The starting design was a 113-residue nanobody against an alpha/beta hydrolase from Alcaligenes. All the structures and binding effects here were computed, and none was measured. Numbering runs sequentially along each chain, without an antibody scheme.

Target: MTSSLPWGGSEGAVIVHLLAAQTSYLDAVVSFNGGGRWFQDDVLYSVSVEAMPAADKKAMLEGLGDFLKQAKAGLDTDMSQHGRDWWQQMLNLDQADVLRKIGIPALVIQSGRDTSVSPQAAAQMLVQVDNPHLVRRTYPDLDHGMNQPDGSSAMPQVVGDIAQWLNQLKRGTP

Starting nanobody: EVQLVESGGGVVQPGGSLRLSCVASRITDSLPFMAWYRQTPGNQRDWLATILGNIGQIYADSVKGRFTVSRDNAKNTVYLQMNSLRPEDTALYYCRDFLGGYWGQGTLVTVSS

The two are predicted to dock like this:
């Protein structure tokens, strides 16, 4: 009935994967840079790649670890109840399990120069999930926001690639 | 998409003070990890300070004791109070949503006599 193609990046990638895994009315989904199996590892990765003095980085990683421990347990982190619920749900979500349950075509896009989520962790998770509905597309030179090294947006090219993928689905679907 | 707008920059004498503001919009809740950076021409942005949710704040050695970061969650605003300013603090100052990777456009601080 409804022809729908939700897409989302970063947090939105997790959301569209959950929708694809839990509902039956979507035709396909597209996700961008959704990270690896556990969100907490992506958060720690983002600090680990920062260019800052080692002592400062260590202090940040220790403080971040304390925050993540509290947030995973649903403890008050000086946020609204919606914010506390969001962090607890994200940190306790096994994204590999979500991806295994997707029964519709899903295009999973990953940038190679992503400093917010680990491209290596995301790739490793997709190999281990081994779900034939997932199609992985990588752009080794793009950043988290889908920009080229010179700062220009690659979204026109990426949108074109998505359109091509959608055309293949229509021709291949009875 | 998060949008960040810095303000409060200007010209100040050595030893003076400024308070920078960073207002976040298009957010669903307060941003737990906000950071301040600064940049001089031809150089990478230098990290200055980070707010770590409700845990506290961490500062680079070059600004400890002179700069204080704080937030007002009701206004979705992060502040950088800069005291005892020196000519070497002259730079374009940026706020950053650390986890989302979004940057503001910056506010210029000039410290000169």

The nanobody sat across a mostly helical surface. Its CDR1 residues P32 and F33 covered target L64, F67 and W87, while CDR2 ran from target A59 to the loop around D78. Binder W47, T50, I58 and F98 surrounded target M60, and binder Y37 and R96 made polar contacts with target E50.

Each round edited the best design so far, called the reference. Edited residues always belong to the binder, and the residues they touch belong to the target.

## Round 1: D29Q

In CDR1, D29 hydrogen-bonded to target S80 and the backbone of G83. According to the prediction, D29Q made the binder no better or worse at holding the target, so the reference stayed. Q29 leaned on W86 instead, and binder T28 gained a backbone hydrogen bond to H82, perhaps offsetting the lost bonds.

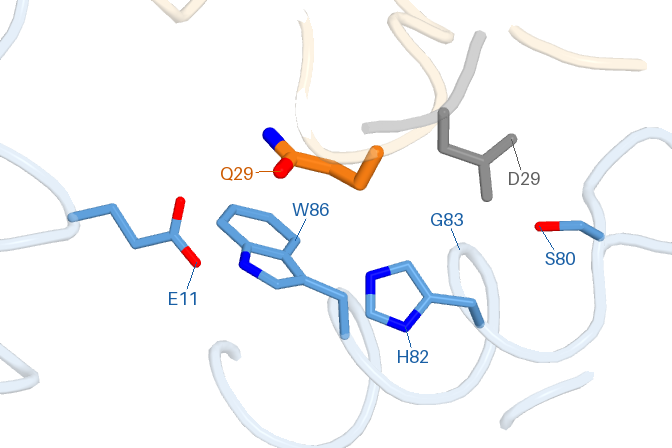
D29Q near target S80, H82, G83 and W86, with the old side chain gray, the new one orange and target residues blue. Throughout, dashed lines are the polar contacts of just the one model drawn; the text counts only contacts that most of the models share.

## Round 2: D29S, L52I, G56K

Alongside D29 and its hydrogen bonds, this round changed CDR2, where L52 rested on target G63 and G56 had no lasting contact. The predicted call was enhanced binding, and all three edits were carried forward. S29 had no regular partner, but I52 reached G63, L64 and F67, and K56 lay against G63. Isoleucine's branching may fit this greasy helix face better, though no edit was tested alone.

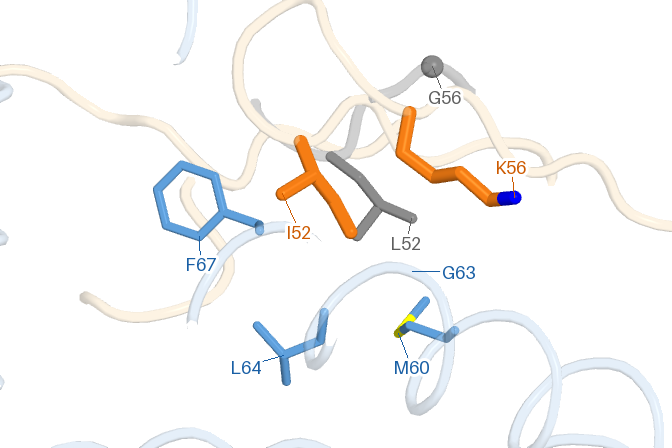
L52I and G56K beside target M60, G63, L64 and F67.

## Round 3: F33T, K56L, R96N

F33 covered target V43, L64 and F67, K56 touched G63, and CDR3's R96 formed a salt bridge with E50. Set against the reference, the variant's predicted binding was far inferior, and it was dropped. No reliable pose emerged. Asparagine lacks arginine's charge and reach, so losing the bridge is a plausible cause, but hydrophobic coverage was removed too.

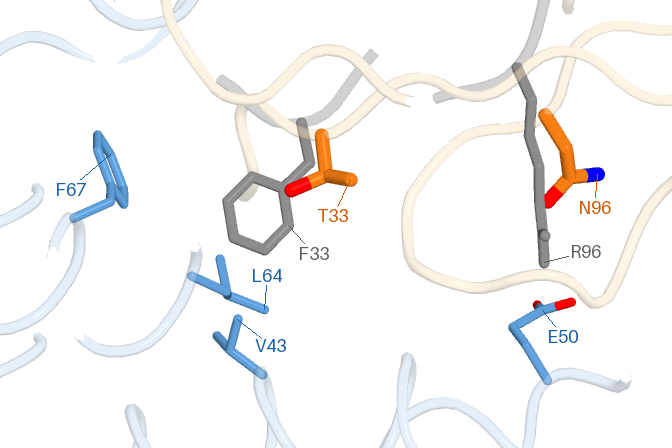
F33T and R96N with target V43, E50, L64 and F67.

## Round 4: S30I, R96L, L99A

S30 grazed target M79 and G83, R96 paired with E50, and CDR3's L99 lay on V43 and W87. This form was predicted to grip the target far less tightly and was discarded. Its placement was too uncertain to read contacts from. Removing R96 had again accompanied a collapse, although alanine at 99 may also have left a hydrophobic gap.

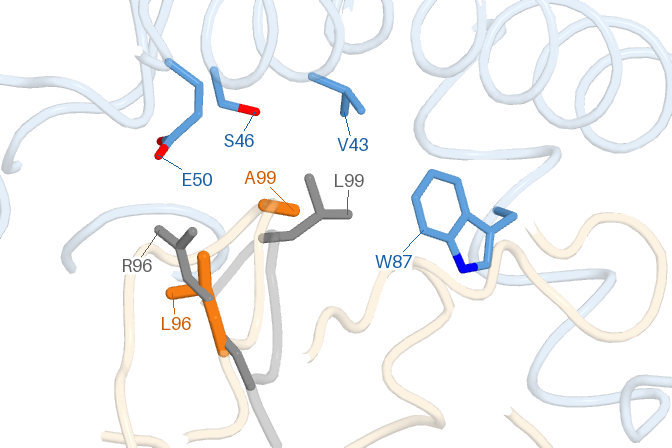
L99A and R96L with target V43, S46, E50 and W87.

## Round 5: P32I, F33W, I52Q

P32 touched target F67, M79 and W87, F33 touched V43, L64 and F67, and I52 touched G63, L64 and F67. The computed effect on binding was a large reduction, leaving the reference in place. The complex had no dependable arrangement. Losing proline's rigidity, adding a bulky indole or burying a polar amide could each have disrupted the patch around F67.

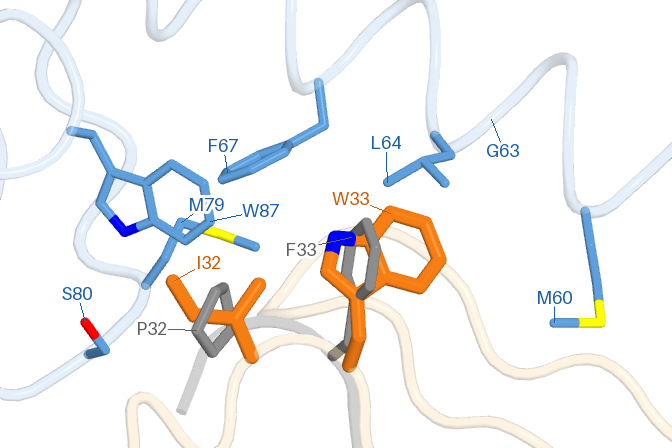
F33W and P32I among target L64, F67, M79 and W87.

## Round 6: S30G, I55V, F98Y

S30 brushed target M79 and G83, CDR2's I55 contacted F67 and T77, and CDR3's F98 lay across S46, V47, E50 and M60. The prediction had the binder holding the target about as well as before, so nothing was kept. G30 made no lasting contact, V55 skimmed D66 and Q70, and Y98 retained E50 and M60. Binder F33 traded F67 for V47 and M60, so gains and losses may have cancelled.

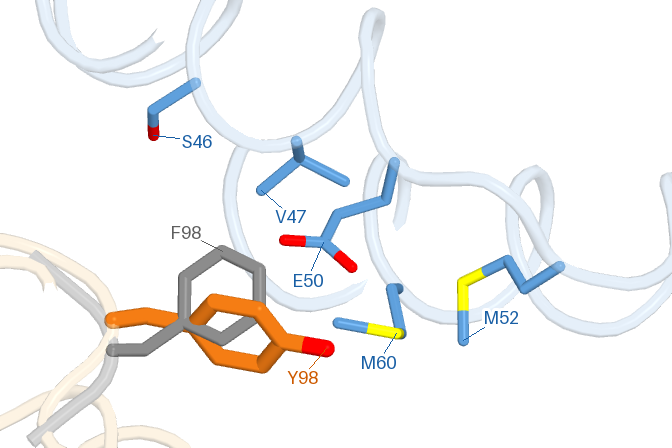
F98Y with target S46, V47, E50 and M60.

## Round 7: T50F, K56H, I58F

In CDR2, T50 sat on target M60, K56 on G63, and I58 on A59 and M60. The predicted call was reduced binding, and the reference stood. Both phenylalanines reached M60, while H56 only grazed F67. Binder F98 lost M60 and F33 lost F67, suggesting that the added rings crowded an already filled area.

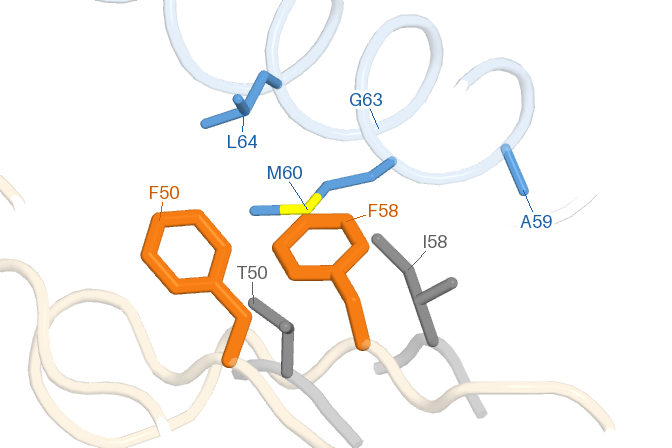
I58F and T50F against target A59, M60, G63 and L64.

## Round 8: L99F, G100R, G101K

In CDR3, L99 touched target V43 and W87, while neither glycine had a stable partner. Against the reference, predicted binding was superior, and all three edits were adopted. F99 nestled against F39, V43 and S46. R100 formed a salt bridge with E11, while K101 formed one with E50 and hydrogen-bonded to the backbones of target S46 and T115. The loop probably profited from both a larger hydrophobe and positive charges facing acidic residues.

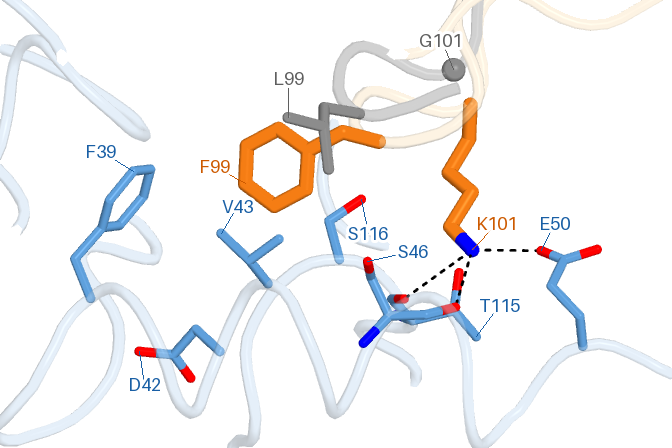
L99F and G101K near target F39, V43, S46, E50 and T115.

## Round 9: M34V, F98Y, K101G

CDR1's M34 had no regular target contact, F98 lay on V47, E50 and M60, and K101 held E50, S46 and T115. This form was predicted to grip less tightly and was not kept. V34 stayed out of contact and Y98 preserved the ring's partners, but G101 merely brushed S116. The lysine's lost polar bonds looked the likeliest cause.

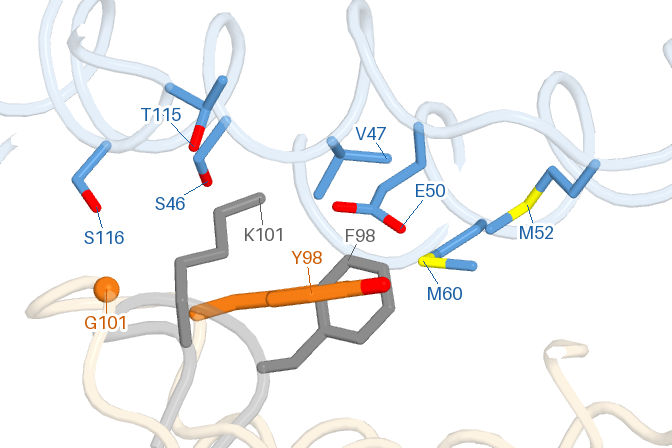
F98Y and K101G with target S46, V47, E50, M60 and T115.

## Round 10: F98Y, F99L, K101G

F98 and K101 began with those same partners, and F99 touched target F39, V43 and S46. The modelled effect on binding was a reduction, so the reference was unchanged. Y98 kept its contacts, L99 returned to V43 and W87, and G101 again only grazed S116. With R100 still present, the arginine apparently could not sustain the earlier gain in this combination.

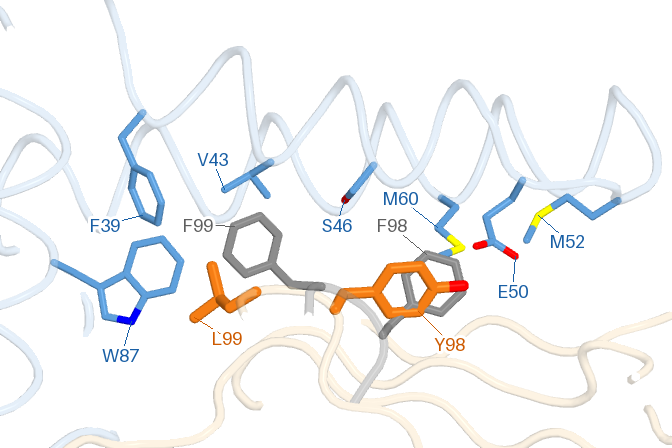
F99L and F98Y with target F39, V43, E50, M60 and W87.

## Round 11: F33A, Q57I, F98Y

F33 covered target V43, L64, F67 and W87, CDR2's Q57 had no lasting contact, and F98 touched V47, E50 and M60. According to the prediction, these edits made the binder better at holding the target, and they entered the reference.

A33 only brushed L64, I57 remained out of contact, and Y98 lay on V47 and M60. Binder F99 now reached F67 and L68, and Y37 regained its hydrogen bond to E50. Removing one ring may have let another settle into the patch. The result also suggested that F98Y had not driven the previous two losses.

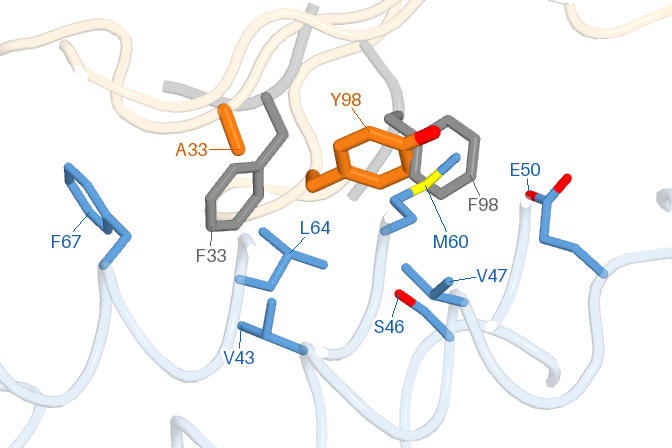
F98Y and F33A with target V43, V47, M60, L64 and F67.

## Round 12: S29F, I55V, R100G

S29 skimmed target S80, H82 and G83, I55 rested on D66 and F67, and R100 bridged to E11 while lying against W87. The predicted call was greatly reduced binding, and the variant was dropped. The pose shifted, leaving F29 grazing E11, V55 without a partner and G100 just reaching S116. Binder F99 also lost F67. Removing the arginine, adding bulk at 29, or both may have unseated the binder.

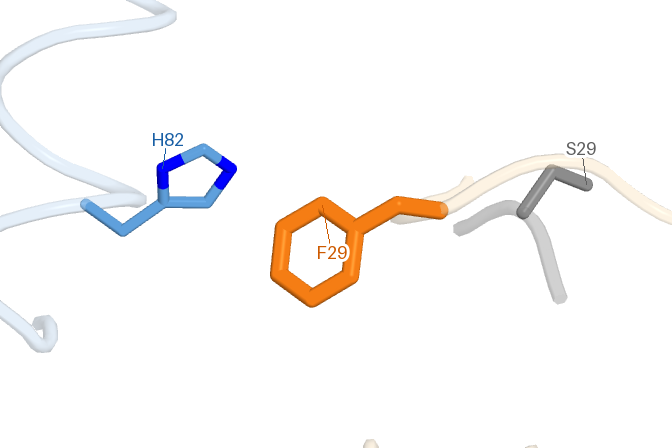
S29F near target H82, with the old binder laid onto the new pose.

## Round 13: S30E

In CDR1, S30 rested against target M79. The variant's predicted binding was essentially indistinguishable from that of the reference, which stayed. E30 kept M79 and hydrogen-bonded to the side chain and backbone of S80. Such bonds may only repay the cost of stripping water from a carboxylate.

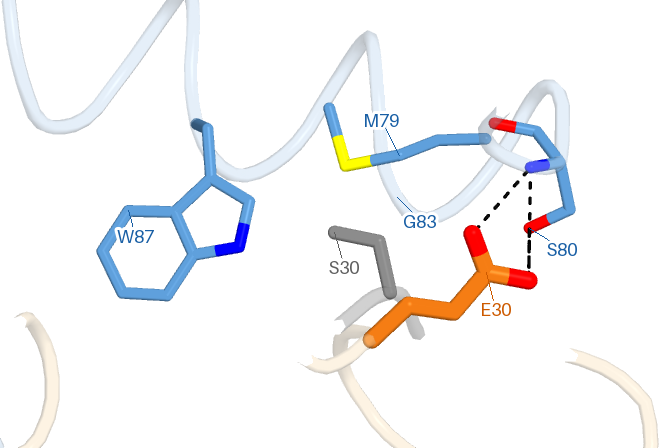
S30E beside target M79, S80, G83 and W87.

## Round 14: S29L, P32V, Y98F

S29 lightly touched target S80, H82 and G83, P32 sat on F67 and W87, and Y98 on V47 and M60. This form was expected to grip less tightly and was set aside. In a shifted pose, L29 met E11, V32 kept only W87, and F98 added E50. Binder I55 also lost F67. As in round 12, a large hydrophobe at 29 accompanied a shift, though losing the proline could also have contributed.

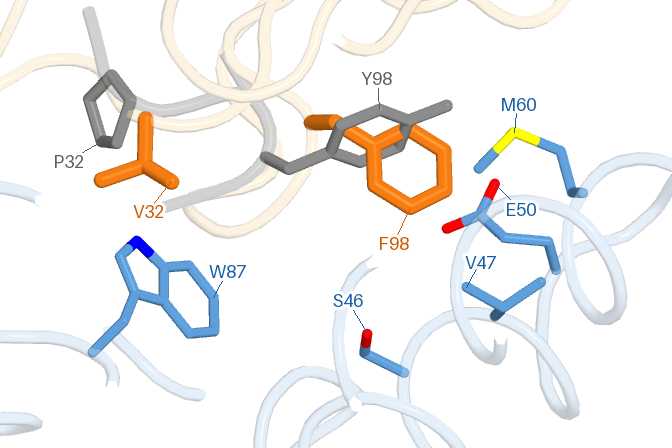
Y98F and P32V with target V47, E50, M60 and W87, the old binder laid onto the new pose.

## Round 15: S30G

S30 again started against target M79. The predicted effect of S30G on binding was an improvement, and it was carried forward. G30 scarcely touched M79, but neighbouring binder S29 now lay against W87 and hydrogen-bonded to it through its own backbone. Glycine's flexibility probably let the loop settle closer. The same edit had brought no net gain in round 6, with different companions and an earlier reference.

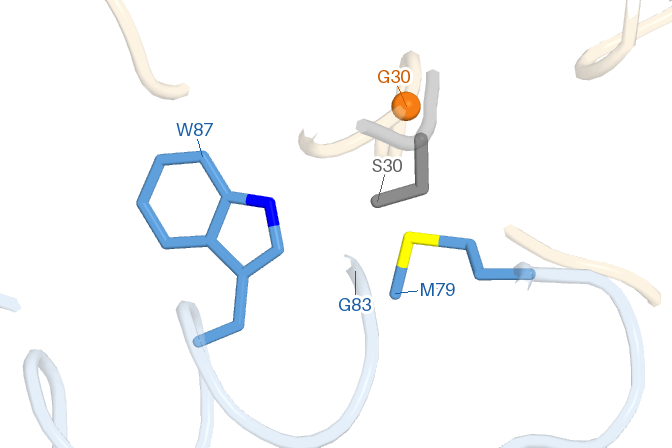
S30G near target M79, G83 and W87.

## Round 16: I55V, K56A, R100N

I55 contacted target D66 and F67, K56 touched G63, and R100 engaged E11 and W87. The prediction made this binder much worse at holding the target, so the reference remained. V55 kept F67, A56 skimmed G63, and N100 had no stable partner. Binder R71 also lost a salt bridge with D78. Since I55V had appeared tolerable in round 6, losing R100 is the stronger suspect here and in round 12, although both rounds included the valine.

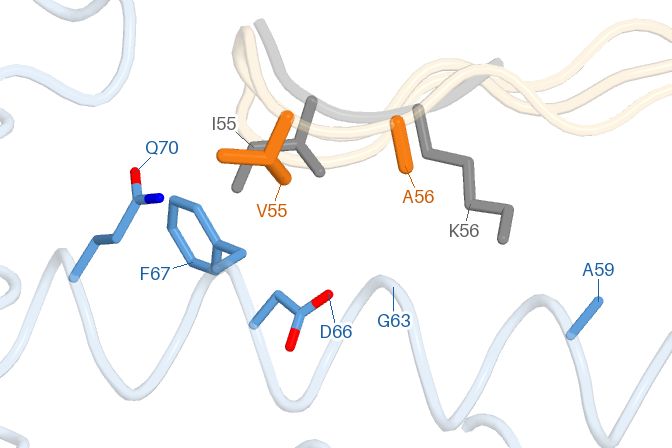
I55V and K56A along target G63, D66, F67 and Q70.

## Round 17: L31W, P32S, G53D

CDR1's L31 had no regular contact, P32 lay on target F67 and W87, and CDR2's G53 grazed F67 and D78. The predicted call was reduced binding, and the edits were dropped. The pose moved, with neither W31 nor S32 holding the target. D53 reached F67 and S80, but binder T28 and S29 lost their hydrogen bonds. The proline may have been needed to shape CDR1 as well as to cover the aromatic rings.

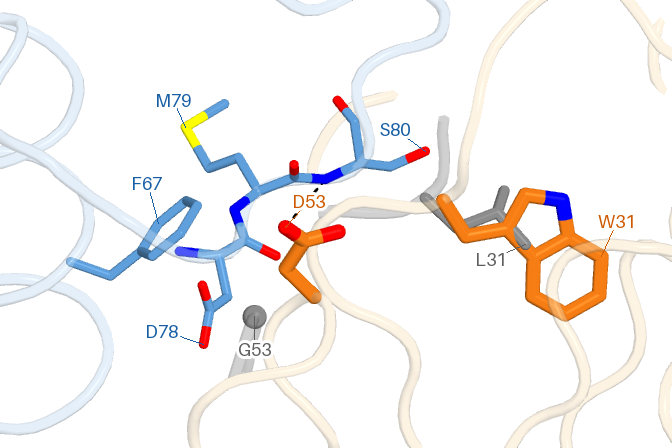
G53D and L31W near target F67, D78, M79 and S80.

## Round 18: T28P, G53P, Y102L

CDR1's T28 hydrogen-bonded to target H82, G53 brushed F67 and D78, and CDR3's Y102 had no lasting contact. Set against the reference, predicted binding was about equal, and nothing was adopted. P28 leaned on H82, P53 met F67, and L102 stayed clear. New nonpolar contact may have balanced the lost hydrogen bond.

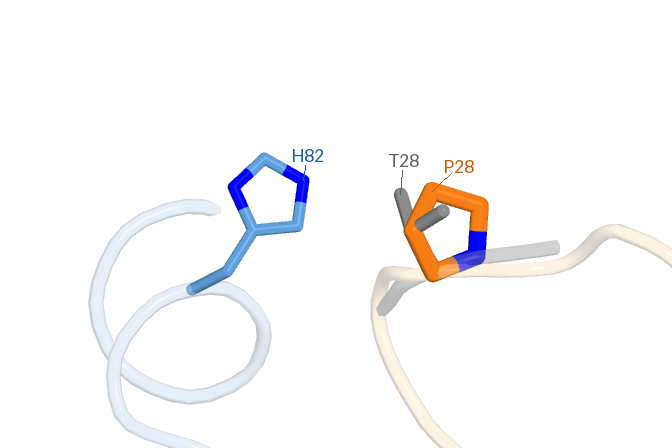
T28P beside target H82.

## What this target wants

The best design came from round 15 and was predicted to bind far better than the start, with a confidently modelled interface. It carried D29S, S30G, F33A, L52I, G56K, Q57I, F98Y, L99F, G100R and G101K.

Final nanobody: EVQLVESGGGVVQPGGSLRLSCVASRITSGLPAMAWYRQTPGNQRDWLATIIGNIKIIYADSVKGRFTVSRDNAKNTVYLQMNSLRPEDTALYYCRDYFRKYWGQGTLVTVSS

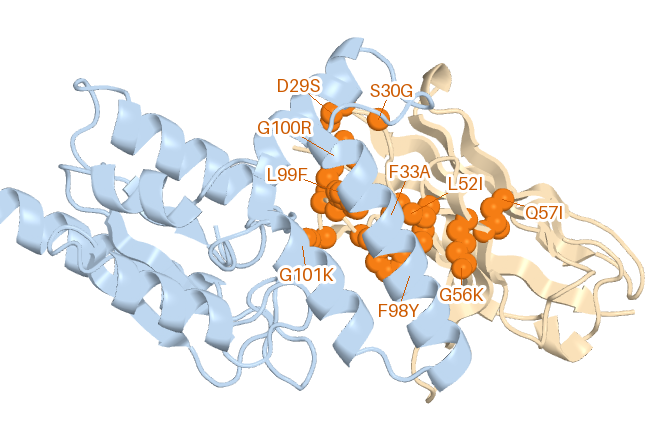
The final complex, with the target pale blue, the binder pale orange and the side chains that differ from the start as orange spheres.

The predictions favor a closely fitted hydrophobic centre. Binder P32, I52, I55 and F99 shared target F67, with F99 also reaching F39, V43, L68 and W87, and a small residue at 33 apparently leaving it room. Target M60 suited an aromatic at 98 and binder W47, with compact T50 and I58 alongside.

Around that centre, they favor long, positive side chains: binder R96 for target E50, R100 for E11 and R71 for D78. Lysine at 101 also seemed useful, although it ended up against target S116, V117 and H144 without its earlier salt bridge. Small residues at binder 29 and 30 suited the approach to target W86 and W87.

The changes to avoid are removing R96, R100 or K101, replacing P32, putting large hydrophobes at 29, and adding rings at 50 and 58. All were tested in combinations, so the individual blame is inferred, while S30G was the only predicted gain traced to a single edit.